This site on acylphosphatase from Gammaproteobacteria poses a mixed chemical problem. Its strands expose aromatic and aliphatic side chains, with charged groups beside them and in the neighbouring loops. A binder, here a nanobody (VHH), has to cover the greasy surface while accommodating those charges.

Target sequence: MSKVCIIAWVYGRVQGVGFRYTTQYEAKRLGLTGYAKNLDDGSVEVVACGEEGQVEKLMQWLKSGGPRSARVERVLSEPHHPSGELTDFRIR

Starting nanobody: EVQLVESGGGLVQAGGSLGLSCSASGLISFIFFTGWYRQAPGKQREFVARIFLDGFTVYADTVKGRFTISRDNAKNTVYLQMNSLKPEDTAVYYCSSYVALSGDYWGQGTLVTVSS

Here is the predicted structure of the unmutated complex.
Amino acid sequence: MSKVCIIAWVYGRVQGVGFRYTTQYEAKRLGLTGYAKNLDDGSVEVVACGEEGQVEKLMQWLKSGGPRSARVERVLSEPHHPSGELTDFRIR
Amino acid sequence: EVQLVESGGGLVQAGGSLGLSCSASGLISFIFFTGWYRQAPGKQREFVARIFLDGFTVYADTVKGRFTISRDNAKNTVYLQMNSLKPEDTAVYYCSSYVALSGDYWGQGTLVTVSS
């Protein structure tokens, strides 16, 4: 099993609807580290690192709409190399 | 590894138009998105517009319908066309690119002044 990191930008009705906290909960359940951060363009930036299959599960969850309270319209993602170690999954 | 240079700033009358350019050099094949931010005197820097590698664009509500972001891949240049300019658009405009596996890079800024 290989460890990977992905960065994603999630657009839609995703701020002010509990999206970051629900993403944190889901990511921790999958054993992932990283963060969810509101950006000023209205998106949520999600960095997730961990076992490849678990990262993929989180990405599919986001693409499928994430939490019921949110409306995900687009997910744009790319491989990621974090500048420092990510030992938890944080809200930023 | 990536250098960004803004150009096109200047003085323009309210209601006028101005085009900004952001030229990229270096390891540019890894740029995933490029965007424009602005900072007015005494204010925090704010998002203006962004264009992703796949052509998806995003605009701040305050500029929708007036500003257009575009990209010329042959010239490695991102443009911001600003129409129907208002005095509140006066700011230093910054170009910023996210480079895959490397992070964010910023230009030096170009001043836009909109007179009433």

Residues are numbered sequentially along each chain, not by an antibody scheme. Every structure and every change in binding described here is computed, not measured. Each step makes one mutation in the nanobody and is compared with the baseline, the best design up to that point.

## Step 1: F52K

Problem: F52, in CDR2, rests against the target's W9, Y11 and L76. What happens if it becomes lysine?

Solution: The mutation is predicted to be damaging. No reliable binding pose emerges, probably because a flexible, charged chain suits this hydrophobic patch poorly.

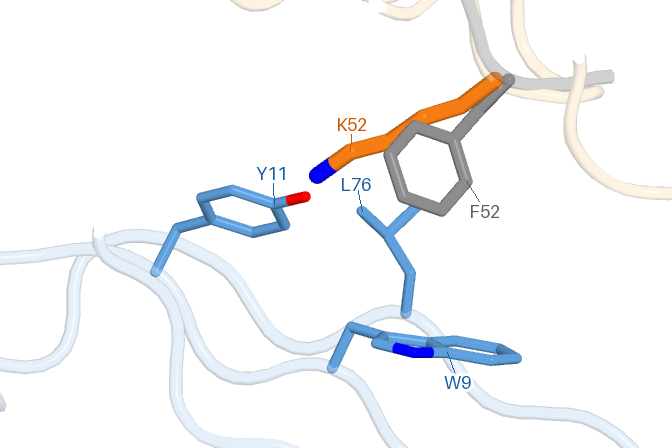
F52K laid onto the earlier design's pose near target W9, Y11 and L76, with the old side chain gray, the new one orange and target residues blue. These views use one predicted model apiece and draw its polar contacts as dashes; some don't hold up in repeat predictions, and the text doesn't count them.

## Step 2: A100S

Problem: A100, in CDR3, lies against the target's E78. What does serine do here?

Solution: A100S is predicted to be highly advantageous and enters the baseline. The added hydroxyl hydrogen-bonds to E78, apparently giving the carboxylate a partner with little extra bulk.

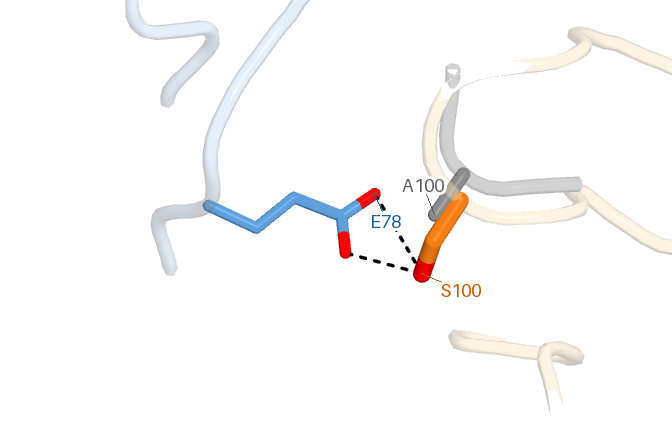
A100S beside target E78.

## Step 3: L101G

Problem: L101, in CDR3, touches the target's P79, H80 and H81. How does glycine compare?

Solution: The prediction is that it is severely damaging. G101 keeps no stable contact with the target, which suggests that leucine's side chain holds CDR3 against this stretch.

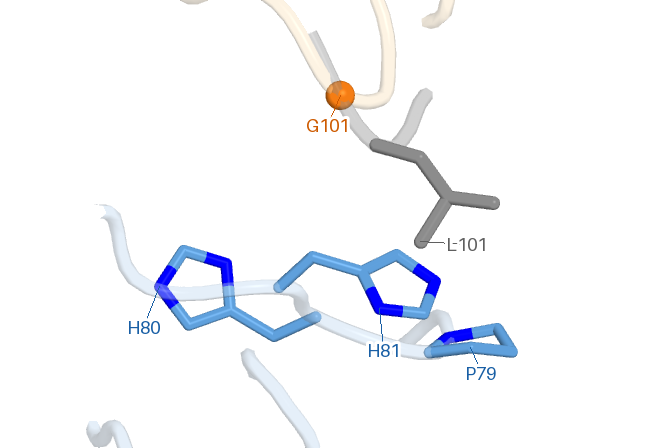
L101G with target P79, H80 and H81.

## Step 4: F56W

Problem: F56, in CDR2, packs against the target's Y11, R74 and L76. How does tryptophan fare?

Solution: F56W is predicted to be very damaging. The complex cannot be modelled with confidence, perhaps because the double ring is too large for the space.

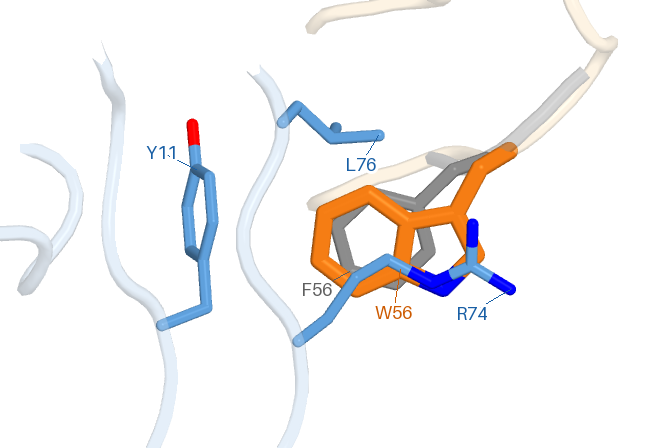
F56W with target Y11, R74 and L76.

## Step 5: Y98L

Problem: Y98, in CDR3, leans on the target's W9 and hydrogen-bonds to its H80. What follows from leucine?

Solution: This is predicted to be severely damaging, leaving no dependable pose. Leucine has neither a flat ring nor a hydrogen-bonding group, and either loss could be responsible.

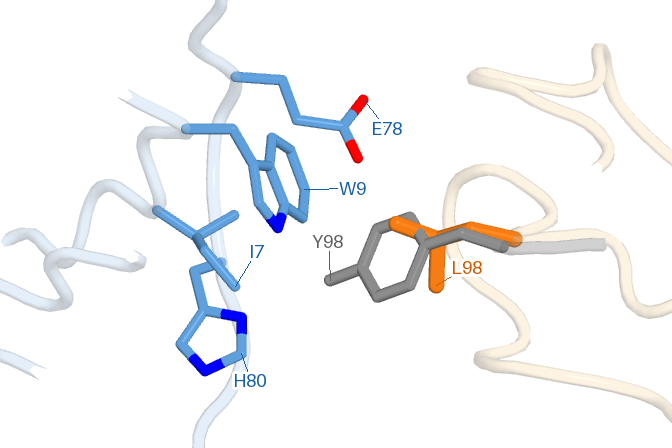
Y98L laid onto the earlier design's pose, with target I7, W9, E78 and H80.

## Step 6: F56M

Problem: The nanobody's F56 meets the target's Y11, R74 and L76. What is the effect of methionine?

Solution: Methionine is predicted to be highly damaging, and the pose becomes uncertain. Since both a larger ring and a flexible chain fare badly, the site seems to select for phenylalanine's shape.

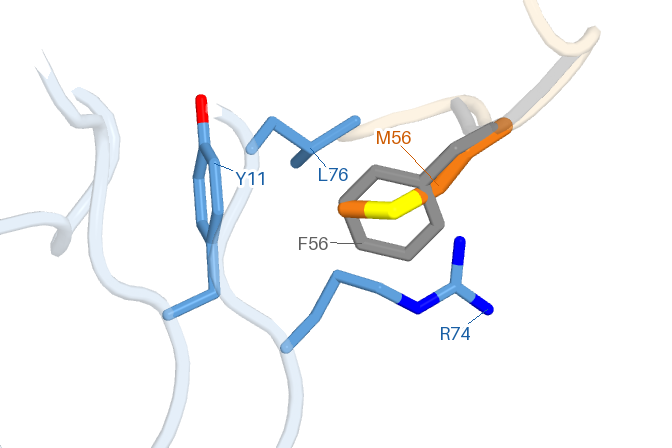
F56M laid onto the earlier design's pose, with target Y11, R74 and L76.

## Step 7: F32N

Problem: F32, in CDR1, contacts the target's W9, L76 and E78. What if it becomes asparagine?

Solution: F32N is predicted to be strongly damaging. No convincing pose is found; a small polar amide probably cannot cover W9 and L76 as the ring does.

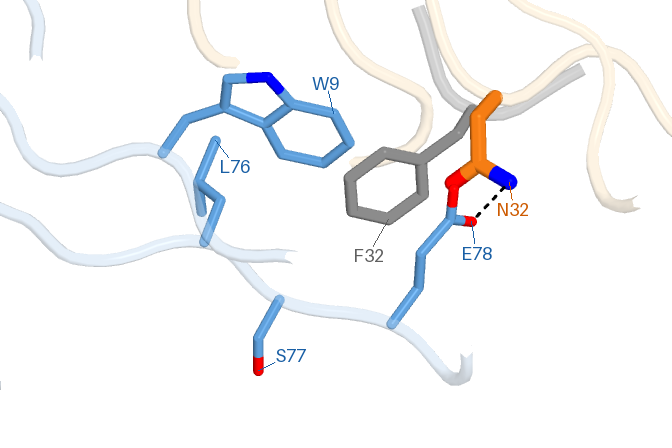
F32N with target W9, L76, S77 and E78.

## Step 8: F52I

Problem: The nanobody's F52 sits on the target's W9, Y11 and L76. How does isoleucine do?

Solution: It is predicted to be damaging. I52 keeps Y11 and L76 but trades W9 for R74. Elsewhere, the nanobody's F32 reaches target S77, and Y98 packs against and hydrogen-bonds to target E78, while F56 loses target L76 and L101 loses target H80 and H81. The branched chain seems to shift the whole interface, with losses outweighing gains.

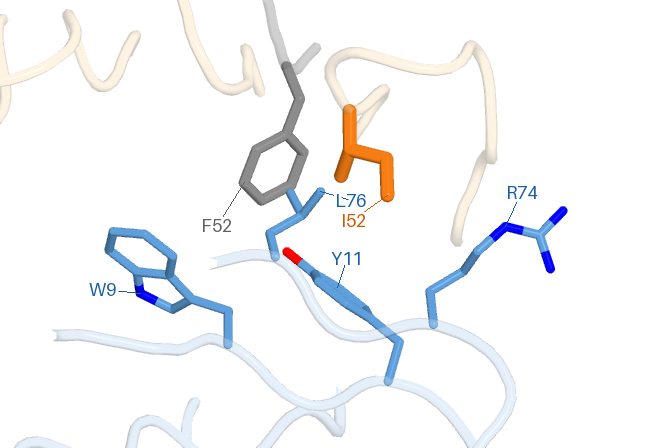
F52I with target W9, Y11, R74 and L76.

## Step 9: F52W

Problem: What if the nanobody's F52, against target W9, Y11 and L76, becomes tryptophan?

Solution: The change is predicted to be severely damaging. W52 retains those contacts and adds a hydrogen bond to Y11, although the nanobody's F32 loses L76. Crowding is possible, but the contacts alone do not explain so large a setback.

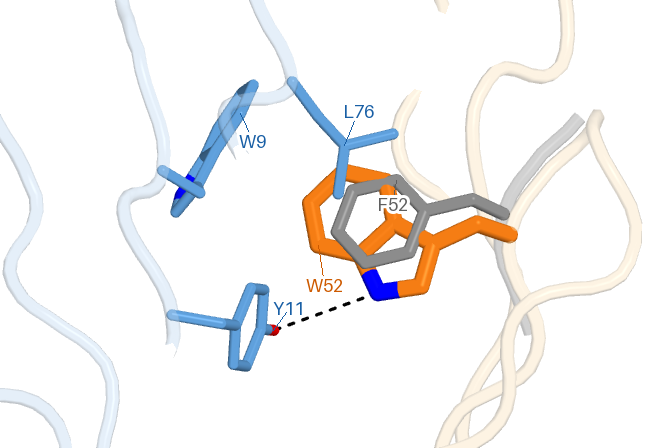
F52W with target W9, Y11 and L76.

## Step 10: F33H

Problem: F33, in CDR1, touches the target's W9. What does histidine change?

Solution: F33H is predicted to be advantageous and joins A100S in the baseline. H33 still meets W9, and the nanobody's Y98 now reaches target I7. The smaller ring may give Y98 room to settle.

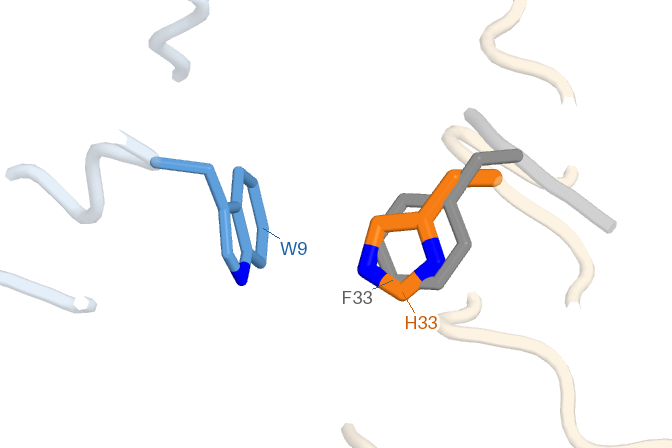
F33H beside target W9.

## Step 11: F52E

Problem: The nanobody's F52 covers target W9, Y11 and L76. How does glutamate fare there?

Solution: Glutamate is predicted to be very damaging, with no trustworthy pose. Burying a carboxylate here is probably costly. Together, the substitutions at 52 suggest a need for a nonpolar ring of phenylalanine's size.

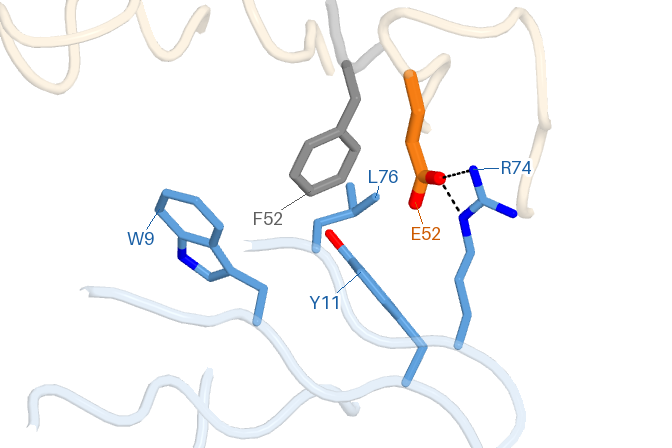
F52E with target W9, Y11, R74 and L76.

## Step 12: S100N

Problem: The nanobody's S100 hydrogen-bonds to target E78. What happens with asparagine?

Solution: S100N is predicted to be highly damaging, and the binding mode is left unresolved. Asparagine can donate hydrogen bonds too, but it may be too bulky for a spot that accommodates alanine and serine.

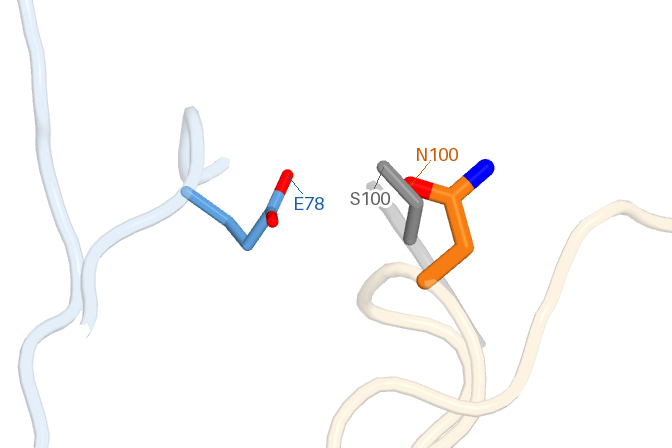
S100N beside target E78.

## Step 13: R50Y

Problem: R50, in CDR2, forms a salt bridge with the target's D41. What does tyrosine do in its place?

Solution: The swap is predicted to be severely damaging. It yields no reliable pose, plausibly because a neutral ring leaves D41 without its counter-charge.

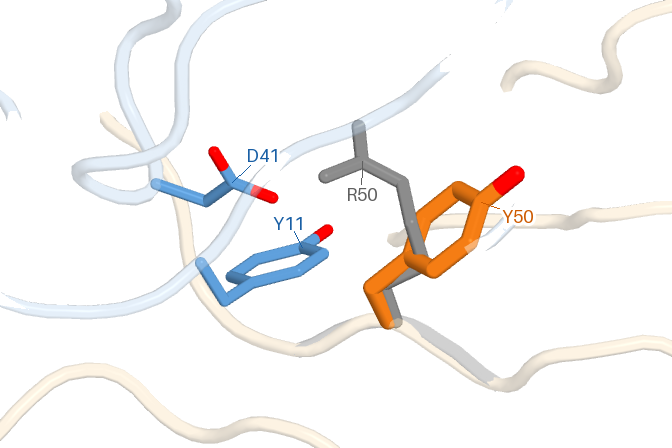
R50Y laid onto the earlier design's pose, with target Y11 and D41.

## Step 14: L101G

Problem: The nanobody's L101 still lies along target P79, H80 and H81. How does glycine fare now that the baseline carries F33H?

Solution: It is again predicted to be damaging, though less so. G101 only grazes H81, while the nanobody's Y98 gains contact with target E78. That gain apparently cannot replace leucine's packing.

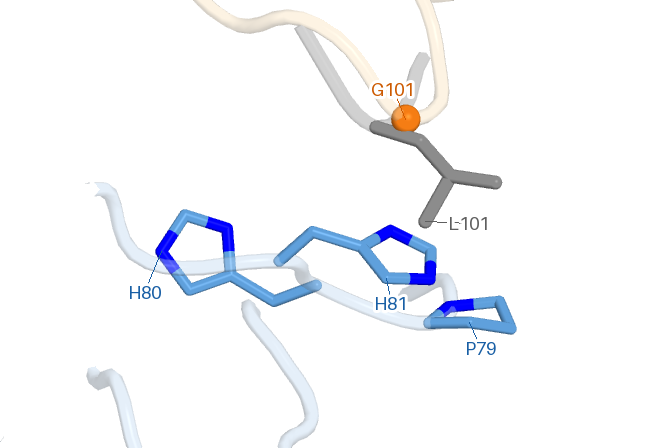
L101G with target P79, H80 and H81.

## Step 15: L101T

Problem: What if the nanobody's L101, against target P79, H80 and H81, becomes threonine?

Solution: Threonine is predicted to be damaging. It keeps only H81, so, like glycine, it is probably too short to span this stretch.

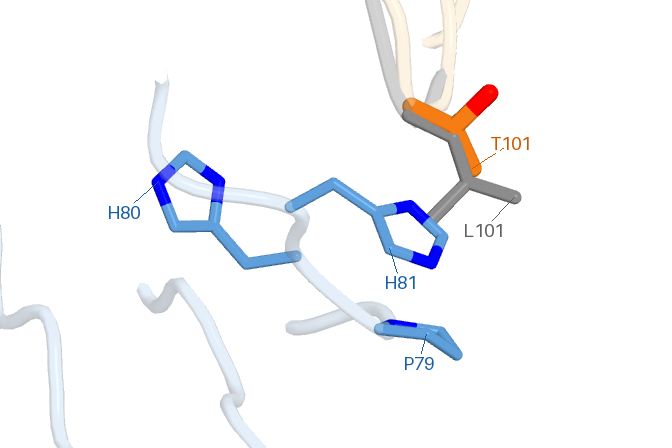
L101T with target P79, H80 and H81.

## Step 16: F32Y

Problem: In this baseline, the nanobody's F32 touches target W9, L76, S77 and E78. What is the effect of tyrosine?

Solution: F32Y is predicted to be strongly damaging, and no pose can be assigned with confidence. The extra hydroxyl may clash or be buried without a partner. As with asparagine, a polar group seems unwelcome here.

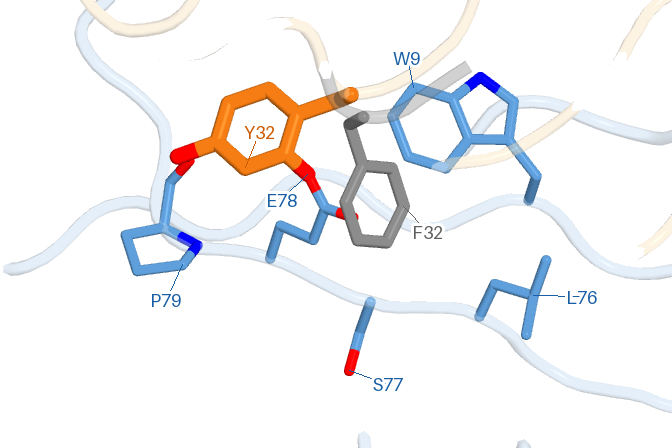
F32Y with target W9, L76, S77, E78 and P79.

## Step 17: Y98W

Problem: The nanobody's Y98 now packs against target I7 and W9 and hydrogen-bonds to H80. How does tryptophan compare?

Solution: Y98W is predicted to be advantageous and is kept. W98 retains I7 and W9, packs against H80 in place of the hydrogen bond, and hydrogen-bonds to E78. The indole seems to offer both a broader surface and a donor for the carboxylate.

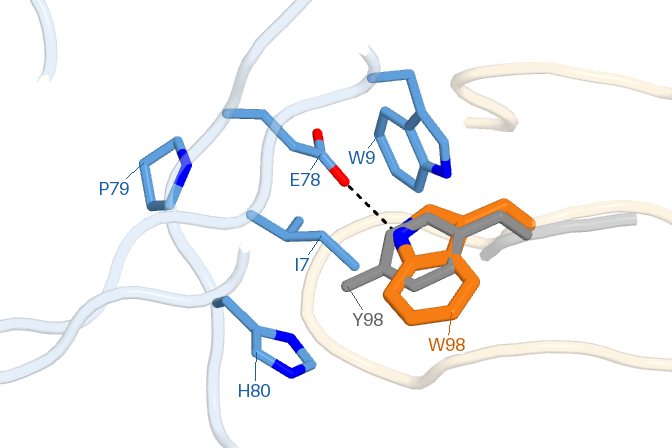
Y98W with target I7, W9, E78, P79 and H80.

## The resulting design

The best design carries F33H, Y98W and A100S. It is predicted to bind far better than the starting nanobody, and its interface is modelled with confidence.

Final sequence: EVQLVESGGGLVQAGGSLGLSCSASGLISFIFHTGWYRQAPGKQREFVARIFLDGFTVYADTVKGRFTISRDNAKNTVYLQMNSLKPEDTAVYYCSSWVSLSGDYWGQGTLVTVSS

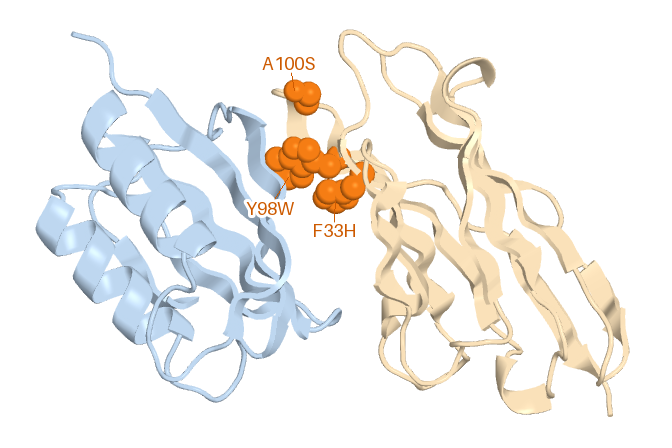
The whole final complex, with the target pale blue, the binder pale orange and the side chains that differ from the start as orange spheres.

## What this target wants

The predictions favor rings of the right size over the target's W9, Y11 and L76: phenylalanine at nanobody positions 32, 52 and 56, histidine at 33 and tryptophan at 98. Beside the target's E78, they favor hydrogen-bond donors, namely W98 and a compact S100. The nanobody also does best with leucine at 101, spanning target P79 to H81, and arginine at 50, paired with target D41. Other modelled contacts, untested by mutation, are the salt bridge from D54 to target R74 and the packing of V58 on target Y11 and framework F47 on target D40 and D41.

The predictions argue against charge at nanobody position 52, polar groups at 32, and either tryptophan or a non-aromatic chain at 52 or 56. They also disfavor losing the ring at 98 or the charge at 50, going beyond serine's size at 100, and shortening 101.